Engineer: The target is Exodeoxyribonuclease 7 small subunit: MSEEQPTFEENLATLETIVAQLEQGDIPLEQALTQFQKGVALSKELQTTLQDAEKTLTTMMNDSDQEVAFETPQGGTGDAD

The starting minibinder is: NLTEAIRAAERVARAVAAIIAAGPPDSPRSRREHRRAEREFYQAMIRRYRRIRREIYRELRRKFFNR

The two are predicted to dock like this:
Amino acid sequence: MSEEQPTFEENLATLETIVAQLEQGDIPLEQALTQFQKGVALSKELQTTLQDAEKTLTTMMNDSDQEVAFETPQGGTGDAD
Amino acid sequence: NLTEAIRAAERVARAVAAIIAAGPPDSPRSRREHRRAEREFYQAMIRRYRRIRREIYRELRRKFFNR
């Protein structure tokens, strides 16, 4: 039993795979549409994830900077870096 | 822009589904024109997907980025 939950990055990889399949052009149009619709659904889920993360970032930047990216450590410990 | 990219992709999906359900256009040159239309729909789907992927990465980098 794998502990696979689709992560944001895994969903992105799935979209890329679907694009490659469409570019090969060897599948019937009906199958291509099915794959395309899956990708659209994944895109909506990814958008929702980004929107949720944006709300979290907005709360953190509630000082005066609007739309500040999520606080990613600049590769250091502490805030000197 | 991601919202618009997704919306455009949904419209393409509906157009493709309608074409599949309705069958090819009925014209005297129908087979050649039908294949050309199908290629255009493949290209439209590919373009919409690439746009969506690009917009997702752009927003990811813009909002969470610095790596």

Analyst: All structures and effects on binding here are computed predictions, untested by experiment.

Engineer: The first candidate changes the binder's last residue, R67->Q. The arginine sits in a loop with no steady target contact. Could this boost affinity?

Analyst: No, predicted binding stays about level. Glutamine makes no steady contact either. A hydrogen bond appears between binder Y57 and target E16 without evident benefit, and the starting design remains the parent sequence.

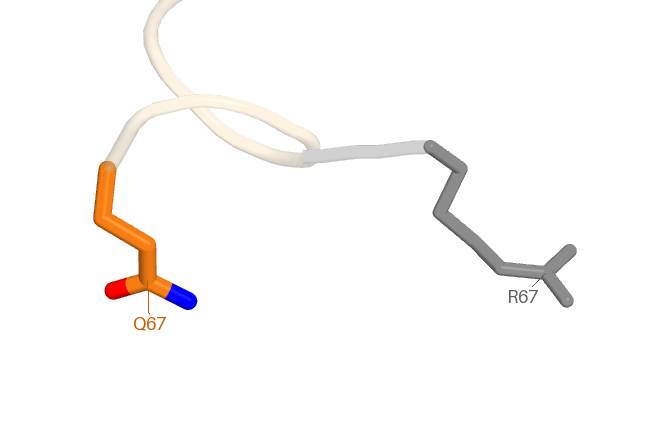
R67->Q with the old binder laid onto the new pose, old side chain gray and new orange; target residues, blue in these close-ups, are too distant to be drawn. These views use one predicted model apiece and draw its polar contacts as dashes; a bond that most other predictions lack is treated as absent in the text.

Engineer: F65, late in the binder's second helix, also lacks a lasting target contact. Is binding better after F65->H, or not?

Analyst: Not better; it's essentially unchanged in the model. Histidine doesn't engage the target either, which probably explains why a more polar ring is tolerated. Binder M45 loses its contact with target A32, and the change isn't kept.

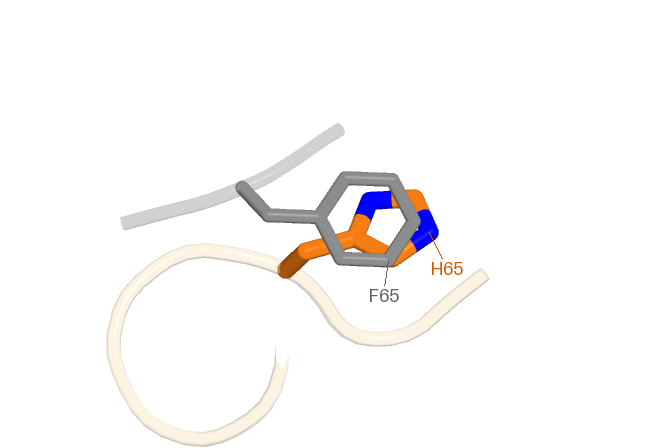
F65->H, with no target residue near enough to be drawn.

Engineer: Its neighbor F64 rests against target A53 and L57. Assume F64->L is introduced. Is binding predicted to drop?

Analyst: No, it's predicted to stay level. Leucine gives up both contacts. Elsewhere, binder Y57 gains a hydrogen bond to target E16, binder V12 leaves target F36, and binder Y49 loses hydrogen bonds to the target backbone at Q35 and F36. These shifts seem to have little net effect, and F64 stays.

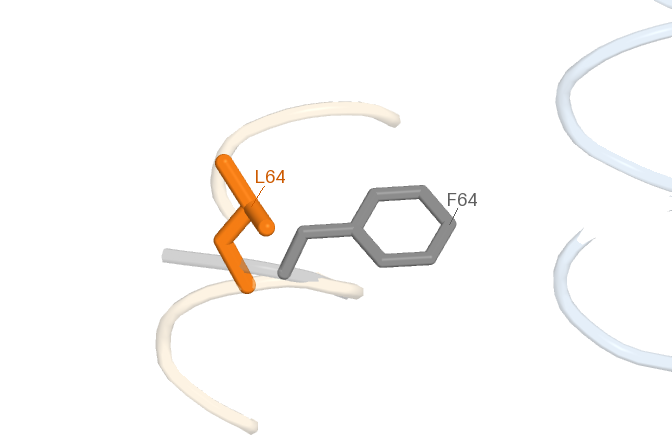
F64->L with the old binder laid onto the new pose and no target residue close enough to show.

Engineer: Does F64->V, putting something smaller still beside target A53 and L57, disrupt the association?

Analyst: No, the modelled association is about the same. Valine has no steady target contact, while binder Y57 touches and hydrogen-bonds to target E16. Both replacements suggest that the phenylalanine's packing contributes little. The parent sequence stands.

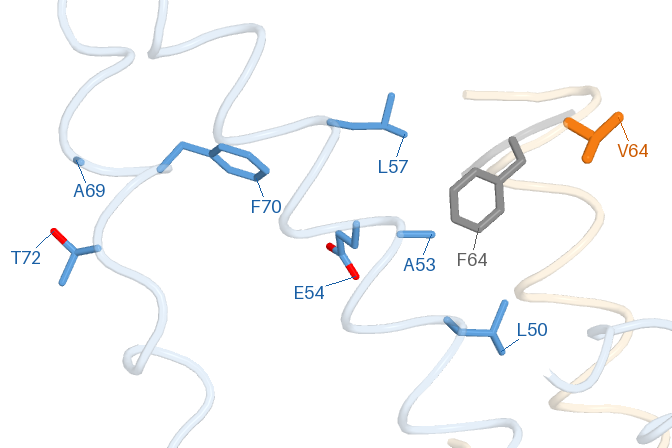
F64->V, shown with target residues including L50, A53, E54 and L57.

Engineer: Binder K63, on the same helix, lies against target E54 and forms a salt bridge with it. In the model, does K63->V tighten or loosen the complex?

Analyst: It tightens the modelled complex. Valine still touches target E54, but the lysine's salt bridge is gone, and binder E59 now brings a like charge near that glutamate. Those contacts don't explain the gain. Binder R62 pairs with target E54 in this candidate, which may compensate. K63->V enters the parent sequence.

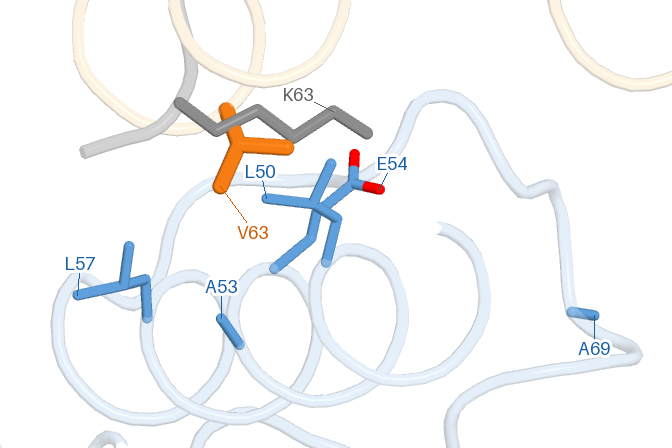
K63->V, with target L50, A53, E54, L57 and A69.

Engineer: R50, midway along the binder's second helix, forms a salt bridge with target E23. Does R50->K make the binder stick better?

Analyst: No, computed binding stays roughly where it was. Lysine lies against target E23 and preserves the bridge, so either positive side chain seems to serve. Binder E59 is no longer close to target E54, with no clear benefit. R50 is retained.

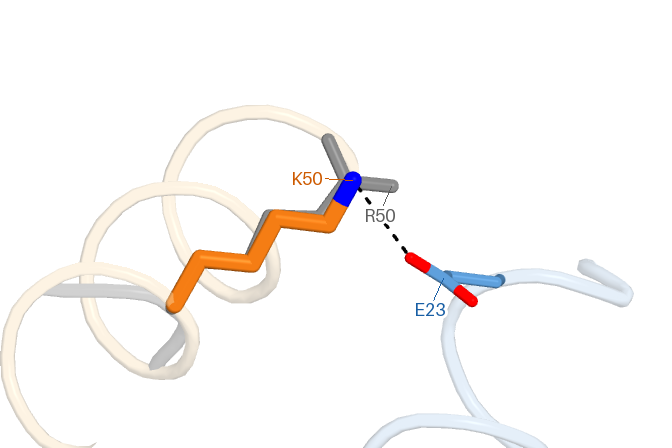
R50->K beside target E23.

Engineer: In the binder's first helix, I6 contacts target S43 and K44. Could I6->V boost affinity?

Analyst: No, binding is expected to stay level. The shorter valine keeps target K44 and loses S43, while binder V63 picks up target A53. A slightly smaller branched hydrophobe appears adequate here, but it isn't carried forward.

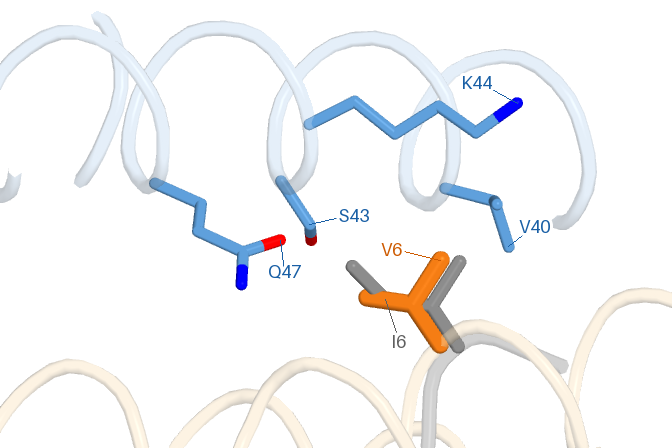
I6->V, with target V40, S43, K44 and Q47.

Engineer: Back on the second helix, binder R62 has that salt bridge to target E54. Is binding better after R62->F, or not?

Analyst: It's predicted to be worse. Phenylalanine only grazes target E54 and has no charge to offer it. With valine at binder position 63, the arginine may be the glutamate's main positive partner, so the lost pairing is a plausible cause. R62 stays.

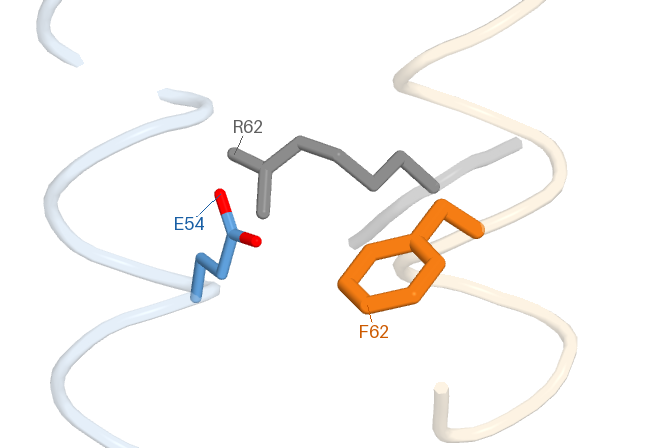
R62->F beside target E54.

Engineer: Binder R53, also in the second helix, leans on target E16 and makes a salt bridge to it. Suppose R53->D is introduced. Is binding predicted to drop?

Analyst: Yes, it's predicted to drop sharply. The binder can't be placed reliably, so there are no new contacts to trust. The likely trouble is that a long positive side chain becomes a short negative one facing a glutamate, turning attraction into repulsion. The change is discarded.

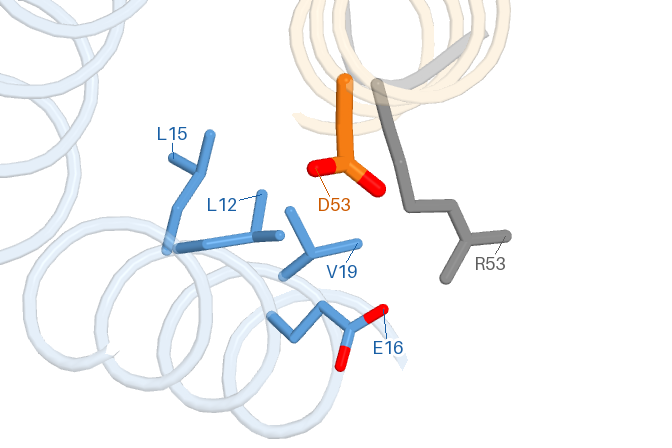
R53->D, with target L12, L15, E16 and V19.

Engineer: Does R62->W, replacing the binder's salt bridge partner for target E54 with a large ring system, disrupt the association?

Analyst: Yes, the predicted association is weaker. Tryptophan does lie against target E54, but that contact apparently can't substitute for the charge pair. Both aromatic replacements point to the value of a positive charge here, and the parent sequence keeps arginine.

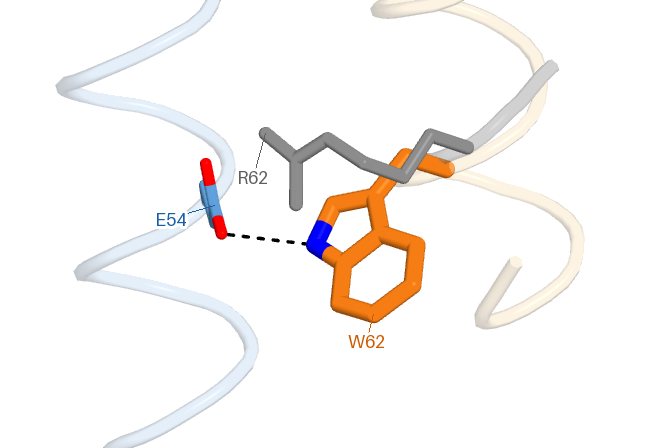
R62->W beside target E54.

Engineer: V16 in the binder's first helix touches target L29 and L33. Does V16->W tighten or loosen the modelled complex?

Analyst: It loosens the modelled complex greatly. Tryptophan keeps only target L29. Binder Y42 also loses its hydrogen bond to the backbone of target L29, and binder R48 comes away from target F36. The ring is probably too bulky for this space and disturbs its neighbors, so V16 remains.

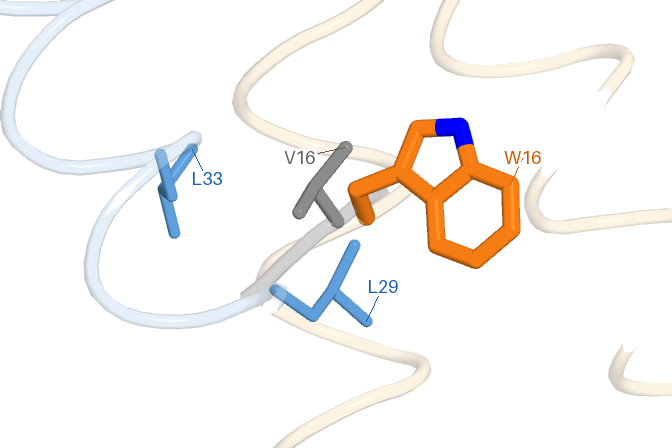
V16->W, with target L29 and L33.

Engineer: Binder Y49 reaches from the second helix to target L15, I18, V19, L22, F36 and G39. In your view, does Y49->D make the binder stick better?

Analyst: No, it makes predicted binding far worse, and no dependable arrangement of the complex emerges. The surrounding target residues are nonpolar. Burying aspartate among them would strip water from its charge without supplying a partner, which likely accounts for the result. It isn't adopted.

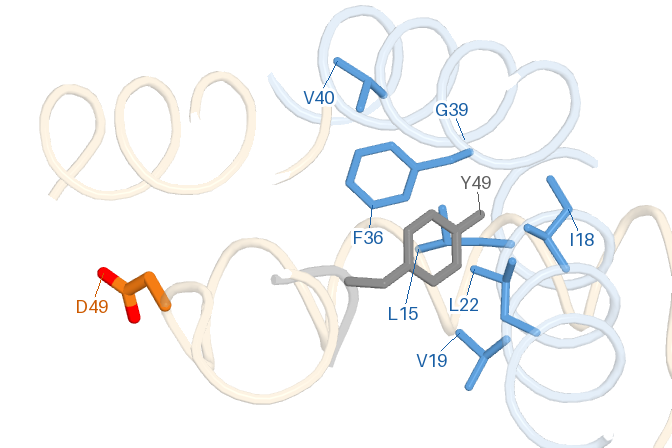
Y49->D laid onto the earlier design's pose, with target L15, I18, V19, L22, F36, G39 and V40.

Engineer: E10, in the binder's first helix, forms a salt bridge with target K44. Could E10->L boost affinity?

Analyst: No, it's expected to reduce binding severely. The binder's position becomes uncertain, so leucine's contacts can't be described. It has no charge to pair with the lysine, which suggests that this bridge helps locate the first helix. E10 is kept.

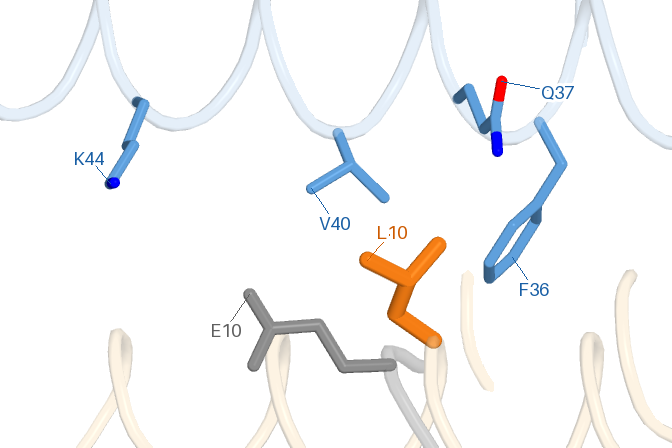
E10->L, with target F36, Q37, V40 and K44.

Engineer: At the start of that helix, binder L2 sits against target Q47. Is binding better after L2->S, or not?

Analyst: It's much worse in the prediction, which gives no trustworthy pose. Serine may offer too little nonpolar surface to cover the glutamine's side chain, although that contact alone hardly explains so large an effect. The parent sequence keeps L2.

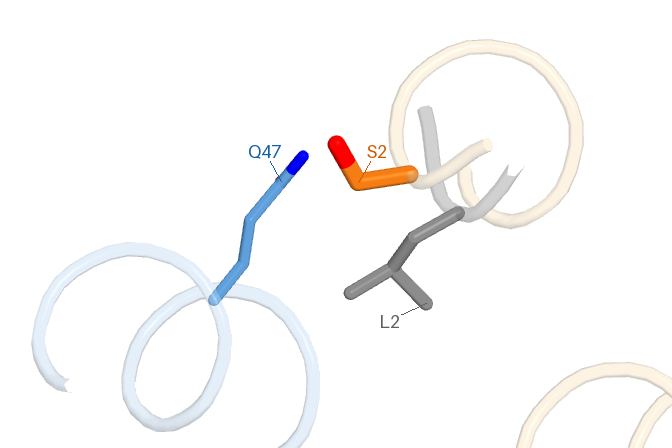
L2->S laid onto the earlier design's pose, with target Q47.

Engineer: Return to binder Y49, among target L15, I18, V19, L22, F36 and G39. Assume Y49->L is introduced. Is binding predicted to drop?

Analyst: No, it's predicted to rise substantially. Leucine contacts just V19, F36 and G39 on the target, and binder E59 is no longer near the like charge of target E54. Leucine may fit the hydrophobic patch more comfortably, with no hydroxyl to bury. Touching more residues needn't mean fitting better. Y49->L joins K63->V in the parent sequence.

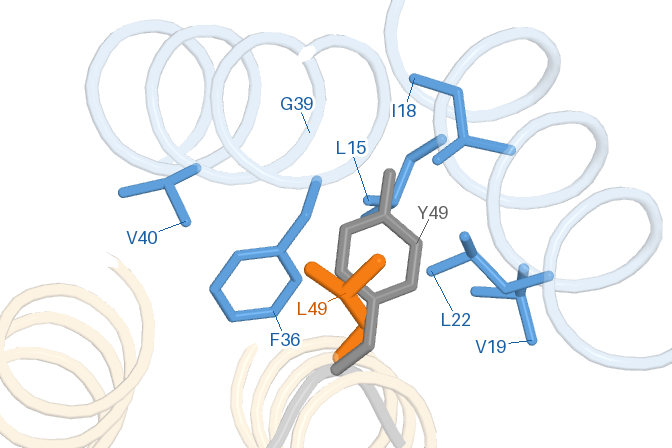
Y49->L, with target L15, I18, V19, L22, F36, G39 and V40.

Engineer: I19, late in the binder's first helix, makes no consistent contact with the target. Does I19->F disrupt the association?

Analyst: No, association is promoted in the model. Phenylalanine reaches target L29, which binder V16, I20 and Y42 also touch. Its longer reach probably extends that hydrophobic cluster. The parent sequence now carries I19->F, Y49->L and K63->V.

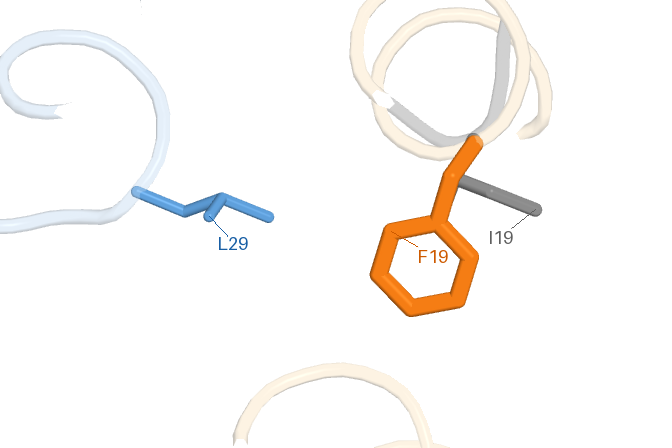
I19->F beside target L29.

Engineer: Binder L2 still rests on target Q47 in this parent sequence. Does L2->T tighten or loosen the complex?

Analyst: Neither; the modelled complex is about as stable. Threonine holds the contact with target Q47. Binder E59 gains packing against target L50, while binder I6 and R53 lose theirs against target Q47 and E16, respectively. Threonine's methyl group may supply what serine lacks, but the parent sequence differs between those candidates, so the comparison is uncertain. L2 stays.

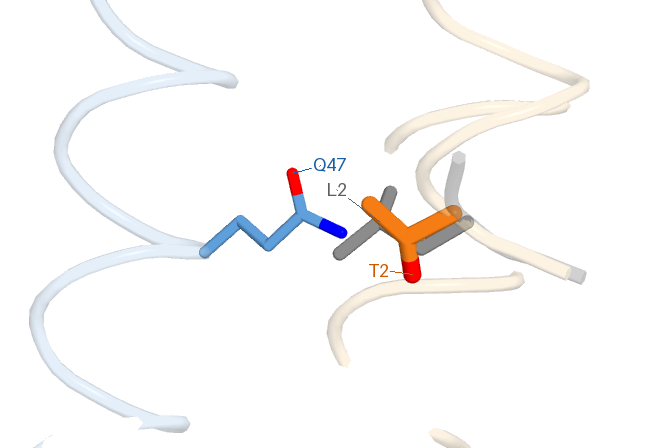
L2->T beside target Q47.

Engineer: What about L2->I, at that same contact with target Q47? Does it make the binder stick better?

Analyst: No, predicted binding stays roughly where it was. Isoleucine also lies against target Q47, and binder E59 again meets target L50. The exact branching seems unimportant as long as the side chain covers the glutamine. The parent sequence is unchanged.

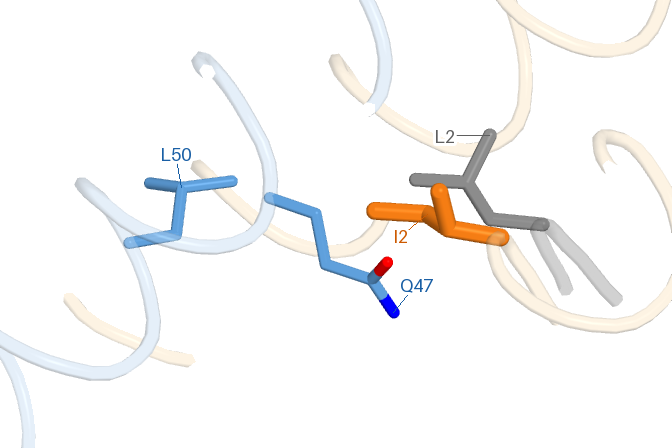
L2->I, with target Q47 and L50.

Engineer: Binder V16 contacts target L29 and L33 from the first helix. Could V16->A boost affinity?

Analyst: No, computed binding stays about level. Alanine keeps target L33 but lets go of target L29, as does binder E38. With binder F19 also covering that leucine, the loss may matter little. This position seems to tolerate shrinking better than a large increase in bulk. The change isn't kept.

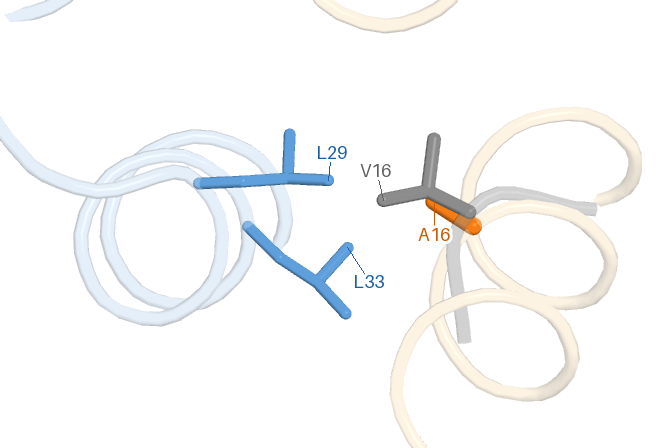
V16->A, with target L29 and L33.

Engineer: Which candidate ranks best overall?

Analyst: The one combining K63->V, Y49->L and I19->F. It's predicted to bind far better than the starting design, and its interface is modelled with confidence.

Its sequence is: NLTEAIRAAERVARAVAAFIAAGPPDSPRSRREHRRAEREFYQAMIRRLRRIRREIYRELRRVFFNR

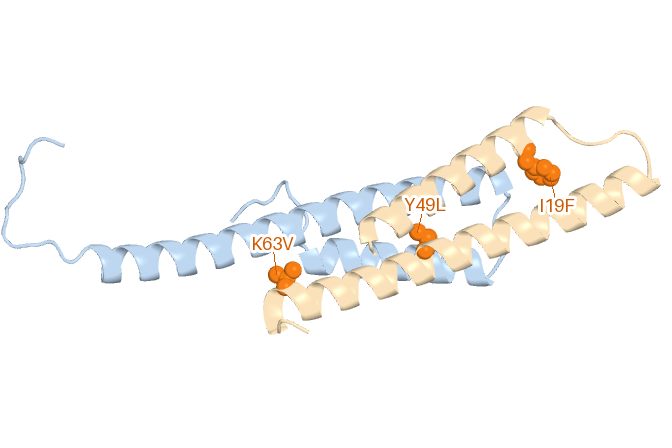
The whole final complex, with the target pale blue, the binder pale orange and the side chains that differ from the start as orange spheres.

Engineer: So what does this target want from a binder?

Analyst: The predictions favor two helices laying well-sized hydrophobic side chains across its nonpolar face. At binder position 49, facing target V19, F36 and G39, leucine is strongly preferred to tyrosine. Phenylalanine at binder position 19 adds cover for target L29, and position 16 suits something small, such as valine or alanine. Binder A9, V12, A13, M45 and R48 surround target F36, and binder Y42 hydrogen-bonds to the target backbone at I27 and L29, though no candidate changes those positions.

Around that core, the predictions favor complementary charges: binder E10 with target K44, binder R53 near target E16, binder R62 with target E54, and arginine or lysine at binder position 50 with target E23. Not every salt bridge is worth keeping, since valine outranks lysine at binder position 63. Binder position 2 accepts leucine, isoleucine or threonine against target Q47, while the changes tried at binder positions 6, 64, 65 and 67 make little difference.

In the binder, the predictions argue against aspartate at 49 or 53, tryptophan at 16, serine at 2, and trading the charge at 10 or 62 for a hydrophobic side chain.